Redesigning a minibinder against the N-terminal helical face of a MarR protein, one variant at a time

The target is the regulatory protein MarR from Saccharophagus degradans, and the sequence used here may be only one domain of it. MarR-family proteins are bacterial transcription regulators that bind DNA.

Target sequence: MDDKKIGLLQRAVVNFMICHDLLTPQIDKQLRPLGLNLTQMSLLNHFSHAPQQRHTISQLVKVMGINQPGITKAVNALEKLACLQKQNDKDDARIKWLQITPYGLEKLNEARQTTGPLVFSAFGSVADQDLQSFCDGLEQMKVFLDRNRG

The binder is a 64-residue helical minibinder. Starting sequence: MLIEKLEEAASKHSGLAAQEVKFIIESLKEKAKDEEEAEEKLKKRLGEEYIDELKRYFERLSEQ

The two are predicted to dock like this:
Amino acid sequence: MDDKKIGLLQRAVVNFMICHDLLTPQIDKQLRPLGLNLTQMSLLNHFSHAPQQRHTISQLVKVMGINQPGITKAVNALEKLACLQKQNDKDDARIKWLQITPYGLEKLNEARQTTGPLVFSAFGSVADQDLQSFCDGLEQMKVFLDRNRG
Amino acid sequence: MLIEKLEEAASKHSGLAAQEVKFIIESLKEKAKDEEEAEEKLKKRLGEEYIDELKRYFERLSEQ
Repeated sequence: MDDKKIGLLQRAVVNFMICHDLLTPQIDKQLRPLGLNLTQMSLLNHFSHAPQQRHTISQLVKVMGINQPGITKAVNALEKLACLQKQNDKDDARIKWLQITPYGLEKLNEARQTTGPLVFSAFGSVADQDLQSFCDGLEQMKVFLDRNRG
Repeated sequence: MLIEKLEEAASKHSGLAAQEVKFIIESLKEKAKDEEEAEEKLKKRLGEEYIDELKRYFERLSEQ
């Protein structure tokens, strides 16, 4: 790999990190009046794909890339907000099933409407002629990362 | 030197970008024979304009 390619990759990594460092606090600030943070919104997003499905904390840890204490803390907060509900497994009382509530779906919709304009403006700042290549590059990176989970 | 100015600006922060910039500079210093070579390699890889933009980014971050 030559110096030009290394430099381009390093700029891409640094710019990606800057975008994260800038965007994350702004989203958190917008979510604060809704009583949510980014982790909680991400959990609600995960449940929203199939709202009738139940998940255990162990299952969420495997797919969310967040450690178990972080997931447990977020789940407990969302239960207190009535966005998730817990159900005991009928065969093993140590197993707790989690499911998104109708209120949780409503809250997620509120969060999307509140944060959506910021996210779309940030991504939409990419020039029109570059947008397809930008999406393709992100997809390639997503596929690699998804296939190569530690 | 640009490498020193960028390193100083980034050193005041602990975000992901600051960590990556510090790592890049450290790696160049470990591989270069002296600081002048590290500076030239940094300029070749990132470009003087981008290095200056990064320095300004971290300086603006400190003012907020």

The site is a helical stretch near the target's N-terminus, running from Asp3 to Leu22. It is mostly greasy, with Ile6, Val13, Val14, Met17, Ile18 and Leu22, but it has polar or charged spots at Asp3, Gln10, Arg11, Asn15, His20 and Asp21. In the starting design, binder helix 2 lays Leu16, Ala17, Glu20, Val21 and Ile24 along this surface. Helix 3 brings Lys41 and Arg45 to target Asp3, and helix 4 adds Tyr50, Leu54 and Tyr57.

Everything below, structures and outcomes alike, comes from a structure prediction model rather than from measurement, and real binding may differ. Each variant is compared with the template, meaning the best design up to that point.

The first variant was I24V + R45A + L54A, and it was predicted to be strongly deleterious. In the template, binder Ile24 packed on target Gln10, Leu54 on Val14, and Arg45 on Ile6 and Gly7 while forming a salt bridge with Asp3. With all three changed, the model no longer placed the binder with any confidence, so there are no new contacts to read. All three mutations trimmed side chains, which probably left less to hold the interface, but the share of each is unknown. The template stayed as it was.

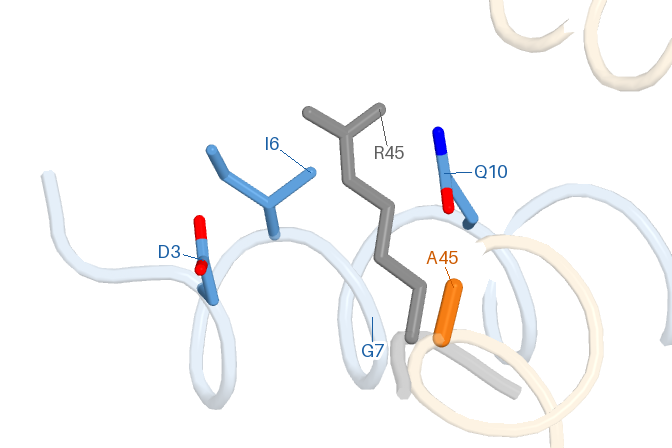
Close-up of R45A, with the old side chain in gray, the new one in orange and target residues Asp3, Ile6, Gly7 and Gln10 in blue. In every panel, a dashed line is a polar contact in that particular model; some don't hold up in repeat predictions, and the text doesn't count them.

Next came V21K + R45N, again predicted to be far weaker than the template. Val21, on helix 2, had packed on target Val14, and Arg45 had its salt bridge to Asp3. The variant gave no reliable placement. Lysine puts a charge where a small greasy residue had met a valine, and asparagine removes a charge that had faced an aspartate; either could plausibly hurt, and the pair does not separate them. The template was kept.

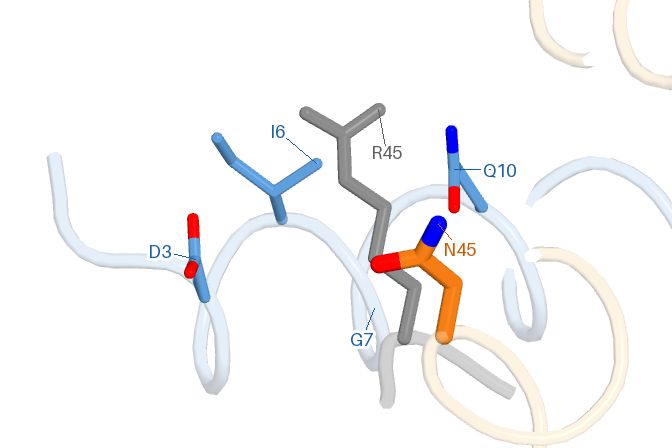
Close-up of R45N, with target residues Asp3, Ile6, Gly7 and Gln10.

R45A was then tried alone, and it was predicted to be deleterious, by a plain margin. The alanine only grazed target Gly7 and Gln10, and the salt bridge to Asp3 was gone. Two contacts elsewhere went too: binder Glu20 no longer packed on Val14, and Lys41 lost its own salt bridge with Asp3. The likely reason is the loss of a long, positively charged side chain opposite an acidic residue. Here a single mutation carries the whole effect, and the template did not change.

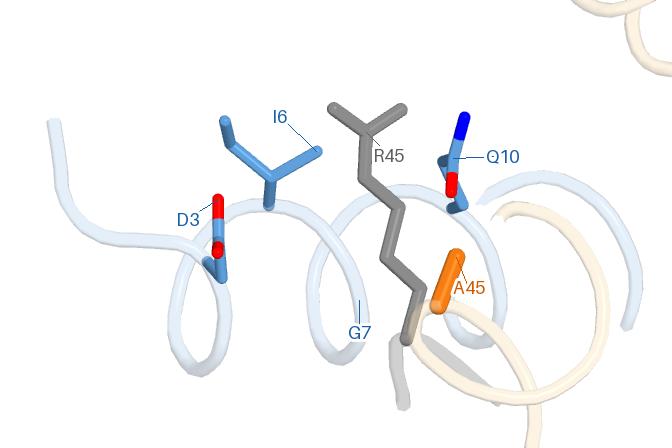
Close-up of R45A as a single mutation, with target residues Asp3, Ile6, Gly7 and Gln10.

The variant K41R + Y50A was predicted to bind more weakly. Lys41 had made a salt bridge with target Asp3, while Tyr50, on helix 4, had packed on Arg11 and Asn15 and hydrogen-bonded to Asn15. The model gave no trustworthy pose for the variant. K41R keeps the positive charge, whereas Y50A removes both an aromatic ring and a hydroxyl, so the second looks the more likely culprit, though this pair cannot prove it. The template carried on unchanged.

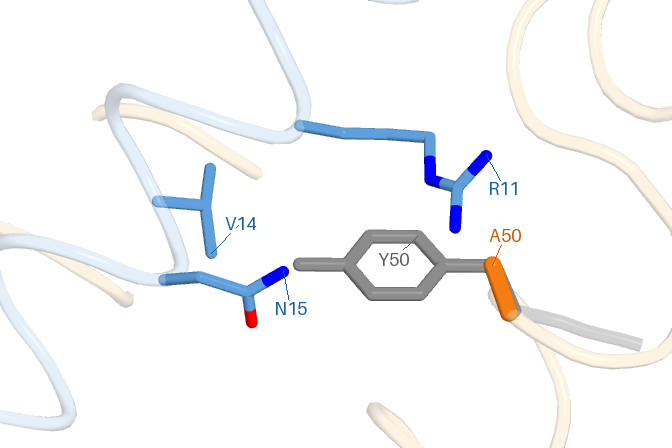
Close-up of Y50A, with target residues Arg11, Val14 and Asn15.

M1T + G15T + L16H was predicted to be beneficial, and it became the new template. Residue 1 touched nothing on the target before or after. Position 15, in the loop before helix 2, went from a glancing contact with target Asp21 to packing on it as threonine. At position 16, leucine had packed on Met17 and His20, with its backbone hydrogen-bonded to Asp21; the histidine kept only the packing on Met17. The gain may come from more polar side chains near Asp21, but the three mutations arrived together and the credit cannot be divided.

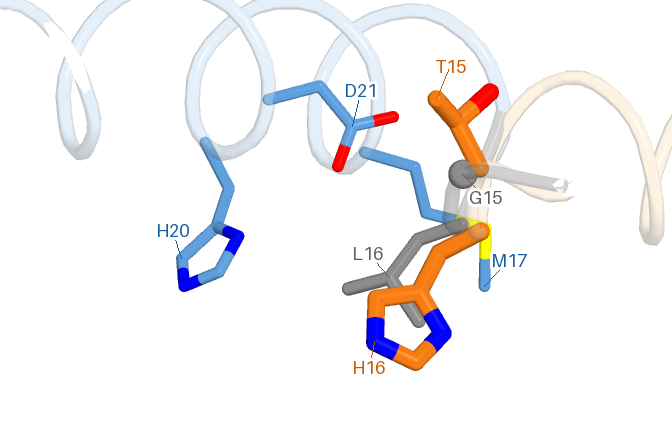
Close-up of L16H and G15T, with target residues Met17, His20 and Asp21.

K41I, a single mutation on helix 3, was predicted to bind more tightly and was carried forward. In the new template Lys41 had only a slight contact with target Asp3, and the isoleucine had no steady contact at all. The contacts therefore do not explain the improvement. What they do show is that this lysine was contributing little to the interface by then.

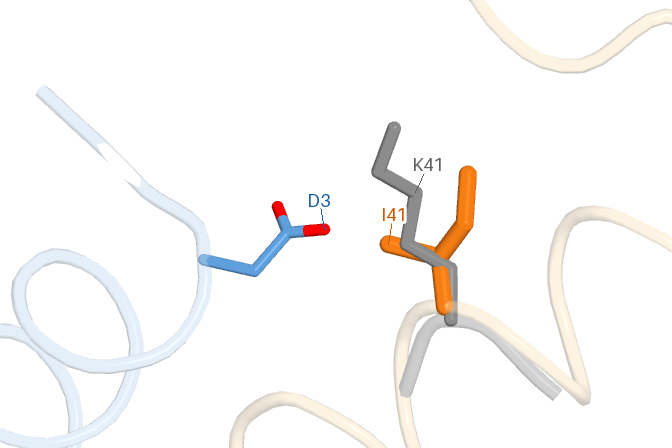
Close-up of K41I, with target residue Asp3.

A17G + E63A followed, and predicted binding was stronger again, so both mutations joined the template. Ala17 had packed on target Met17 and Ile18, with its backbone hydrogen-bonded to Asp21. Glycine gave up the packing but held on to the backbone hydrogen bond. Glu20 also stopped packing on Met17, and residue 63 was away from the target throughout. Since contacts were lost overall, they offer no reason for the gain, and the two mutations were not tested apart.

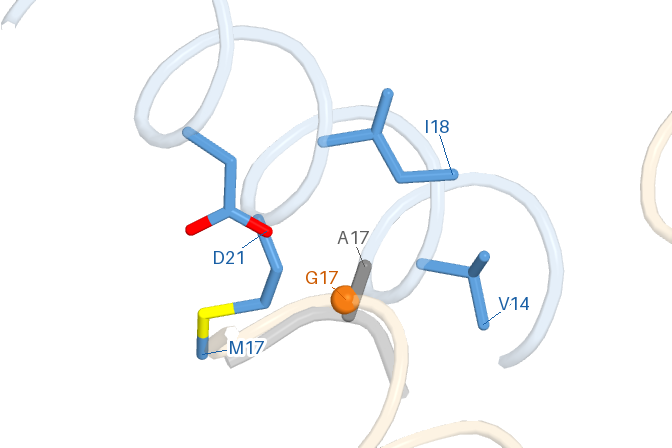
Close-up of A17G, with target residues Val14, Met17, Ile18 and Asp21.

L46I + L54E was predicted to be strongly deleterious. Leu46, on helix 3, had made only light contact with target Gly7, Gln10 and Arg11, while Leu54 had packed on Val14. Afterwards the binder had no dependable position on the target. A charged glutamate is a poor partner for a valine, which is the probable problem, although L46I was changed at the same time. The template stayed put.

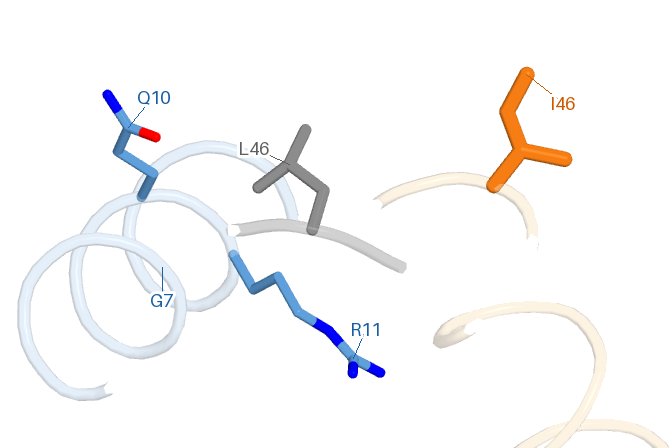
Close-up of L46I, with the variant laid onto the earlier design's pose and target residues Gly7, Gln10 and Arg11.

E20I + L54I was predicted to be neutral, about level with the template, and was not adopted. Isoleucine at position 20 kept the packing on target Val13 and Val14 and added Met17. At position 54, isoleucine made lighter contact than leucine, skimming Val14, Asn15 and Ile18. A gain at one position may have offset a loss at the other, but the pair leaves that open.

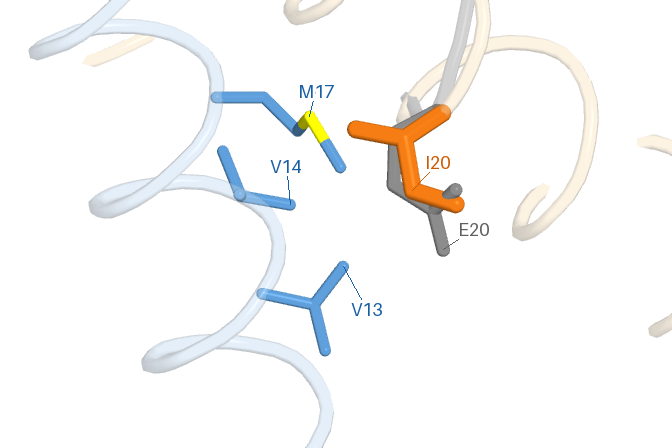
Close-up of E20I, with target residues Val13, Val14 and Met17.

R45L, on its own, was predicted to be far worse than the template. This variant is informative because the leucine still packed on target Asp3, Ile6 and Gly7, just as the arginine had. What disappeared was the salt bridge to Asp3. That points to the positive charge, rather than greasy contact alone, as the thing this position needs. The template kept its arginine.

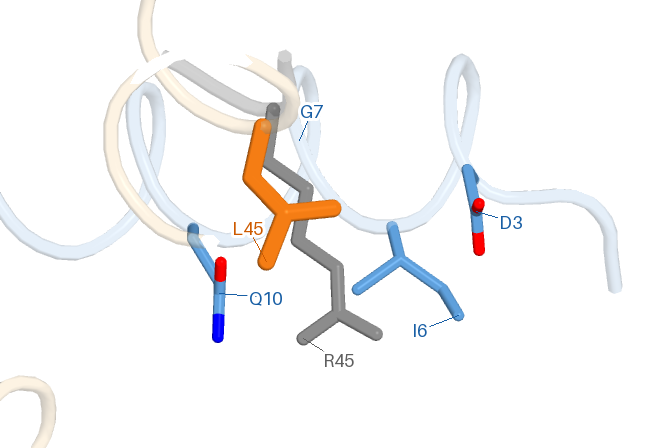
Close-up of R45L, with target residues Asp3, Ile6, Gly7 and Gln10.

I24L + R45N + Y50F was also predicted to be strongly deleterious, and the template was retained. Leu24 packed on target Gln10 as isoleucine had. Asn45 packed on Gly7 and gained a hydrogen bond to Gln10, but lost the salt bridge and the contacts with Asp3 and Ile6. Phe50 still packed on Arg11 and Asn15, and reached Val14, without the hydrogen bond to Asn15. Leu46 picked up packing on Gln10. The new contacts evidently did not make up for the lost polar ones, with the missing charge at position 45 a likely contributor.

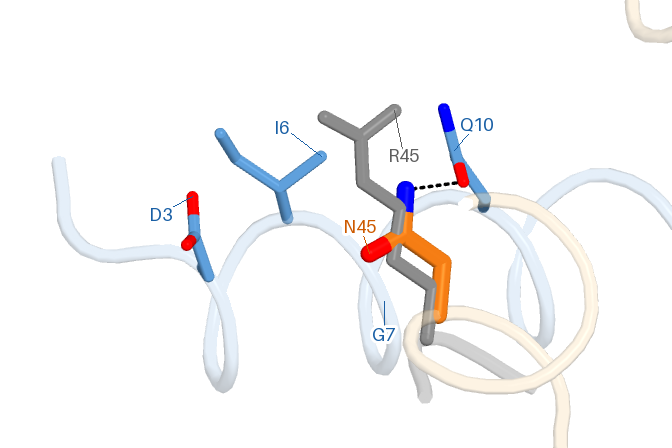
Close-up of R45N, with target residues Asp3, Ile6, Gly7 and Gln10.

With H16T + L46D, predicted binding was much weaker. In the template, His16 packed on target Met17 and its backbone hydrogen-bonded to Asp21, while Leu46 made only light contact with Gly7, Gln10 and Arg11. The variant had no confident placement. L46D sets a negative charge where a greasy side chain had been, and H16T shortens a side chain that packed on Met17; which mattered more cannot be told. The template was unchanged.

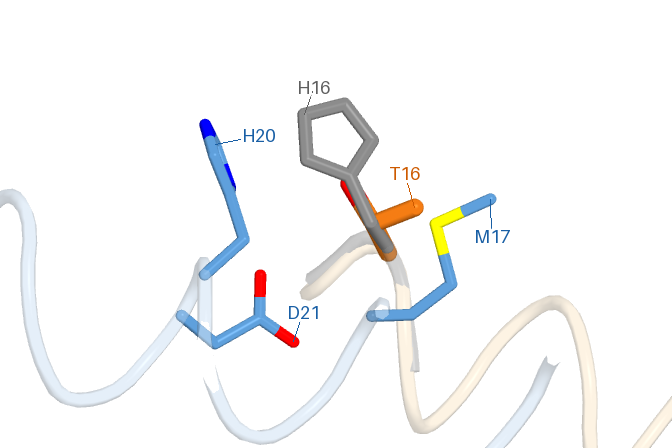
Close-up of H16T, with target residues Met17, His20 and Asp21.

Q19K + E20A was predicted to be beneficial and became the template. Residue 19 had no steady contact with the target in either form. Glu20 had packed on target Val13 and Val14, and alanine touched those two and Met17 only lightly. One possible reason is that removing a charge suits this greasy patch, even at the cost of some packing, but Q19K came along with it and may have helped.

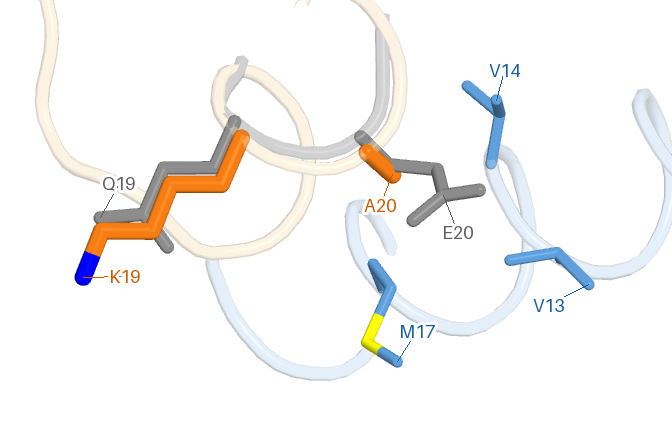
Close-up of E20A and Q19K, with target residues Val13, Val14 and Met17.

Y50V, tested alone, was predicted to be strongly deleterious. The tyrosine had packed on target Arg11 and Asn15 and hydrogen-bonded to Asn15; with valine there, the model lost its confident pose. Valine is smaller, has no aromatic ring and cannot form a side-chain hydrogen bond, which probably accounts for the drop. Tyr50 stayed in the template.

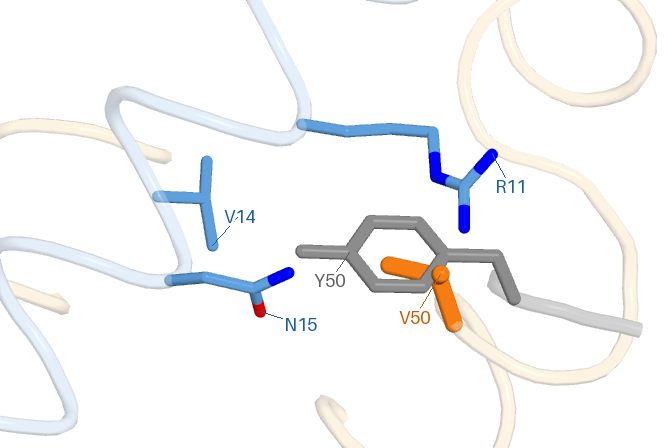
Close-up of Y50V, with target residues Arg11, Val14 and Asn15.

T15H + V21M + I24T was predicted to be far weaker. His15 still packed on target Asp21 and Thr24 still packed on Gln10, but Met21 touched Val14 only lightly where valine had packed on it. That weakened contact is the one visible change, and it seems small beside so large a drop, so the contacts explain it only in part. The template was left alone.

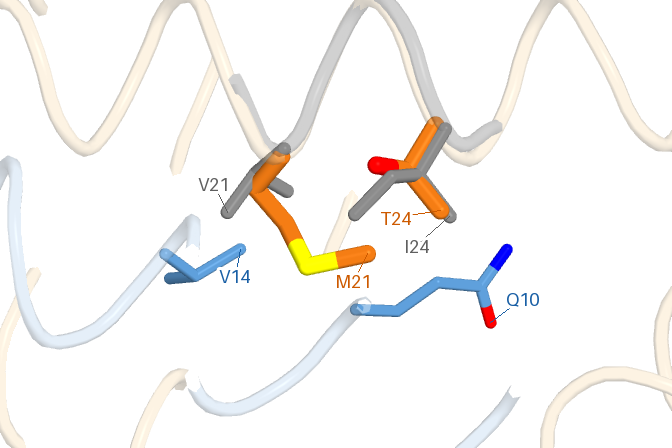
Close-up of I24T and V21M, with target residues Gln10 and Val14.

H16N + G17H was likewise predicted to be strongly deleterious, and the template stood. Asn16 still packed on target Met17 but lost the backbone hydrogen bond to Asp21. His17 packed on Met17, Ile18 and Asp21 and hydrogen-bonded to Asp21, more contact than glycine had made. Thr15, however, no longer packed on Asp21. A bulky side chain at position 17 may have disturbed its neighbors, though the two mutations were not separated.

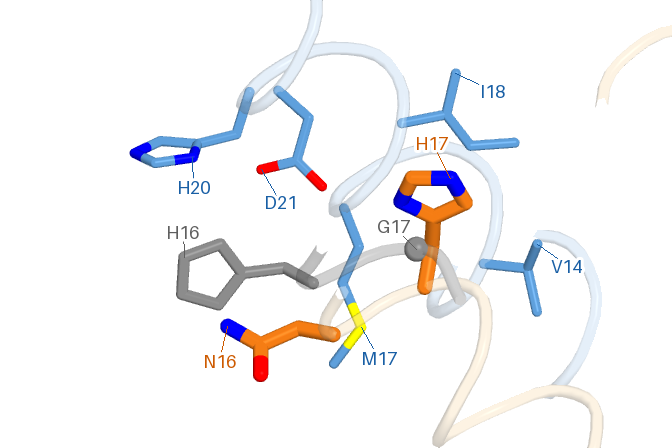
Close-up of G17H and H16N, with target residues Val14, Met17, Ile18, His20 and Asp21.

The best design overall is therefore the template that Q19K + E20A produced. It carries M1T, G15T, L16H, A17G, Q19K, E20A, K41I and E63A, and its predicted binding is much stronger than that of the starting design.

Final sequence: TLIEKLEEAASKHSTHGAKAVKFIIESLKEKAKDEEEAEEILKKRLGEEYIDELKRYFERLSAQ

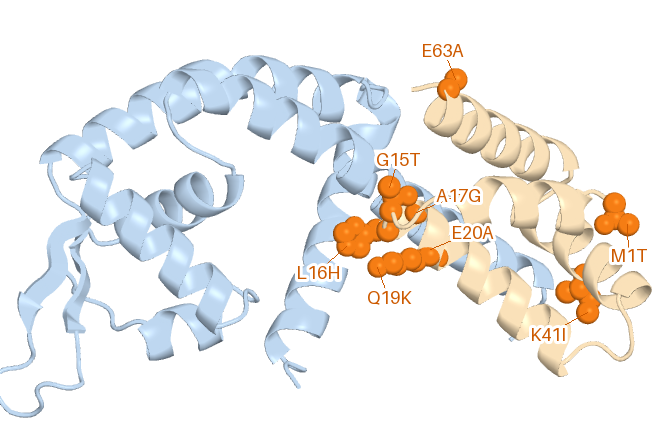
The whole final complex, with the target in pale blue, the binder in pale orange and the side chains that differ from the start as orange spheres.

The predictions favor a binder that meets both the charged and the greasy parts of this site. The clearest requirement is arginine at position 45, facing target Asp3: alanine and leucine each failed alone, and asparagine appeared only in losing combinations. In the final model Lys44 also forms a salt bridge with Asp3, while position 41 did better as isoleucine than as lysine, so not every positive charge nearby is needed. Position 50 wants tyrosine, for its ring against Arg11 and Asn15 and its hydrogen bond to Asn15. Valine failed there alone, and alanine and phenylalanine lost in company.

Around Val14, the predictions favor modest greasy side chains. Val21 and Leu54 are best kept: lysine or methionine at 21, and alanine or glutamate at 54, appeared only in losing combinations, while isoleucine at 54 was tolerated alongside E20I. Position 20 accepts alanine or isoleucine in place of glutamate. Ile24 packs on Gln10, but its replacements were never tested alone, so its importance remains open. The same is true of Leu46, where a negative charge looks risky.

Near Asp21 and Met17, the best design uses Thr15, His16 and Gly17, with the backbones of residues 16 and 17 hydrogen-bonded to Asp21. Those choices came in combinations, so they are best treated as a set. Above all, avoid giving up the charge at position 45 or the tyrosine at position 50 for extra greasy contact, and avoid placing charges against Val14.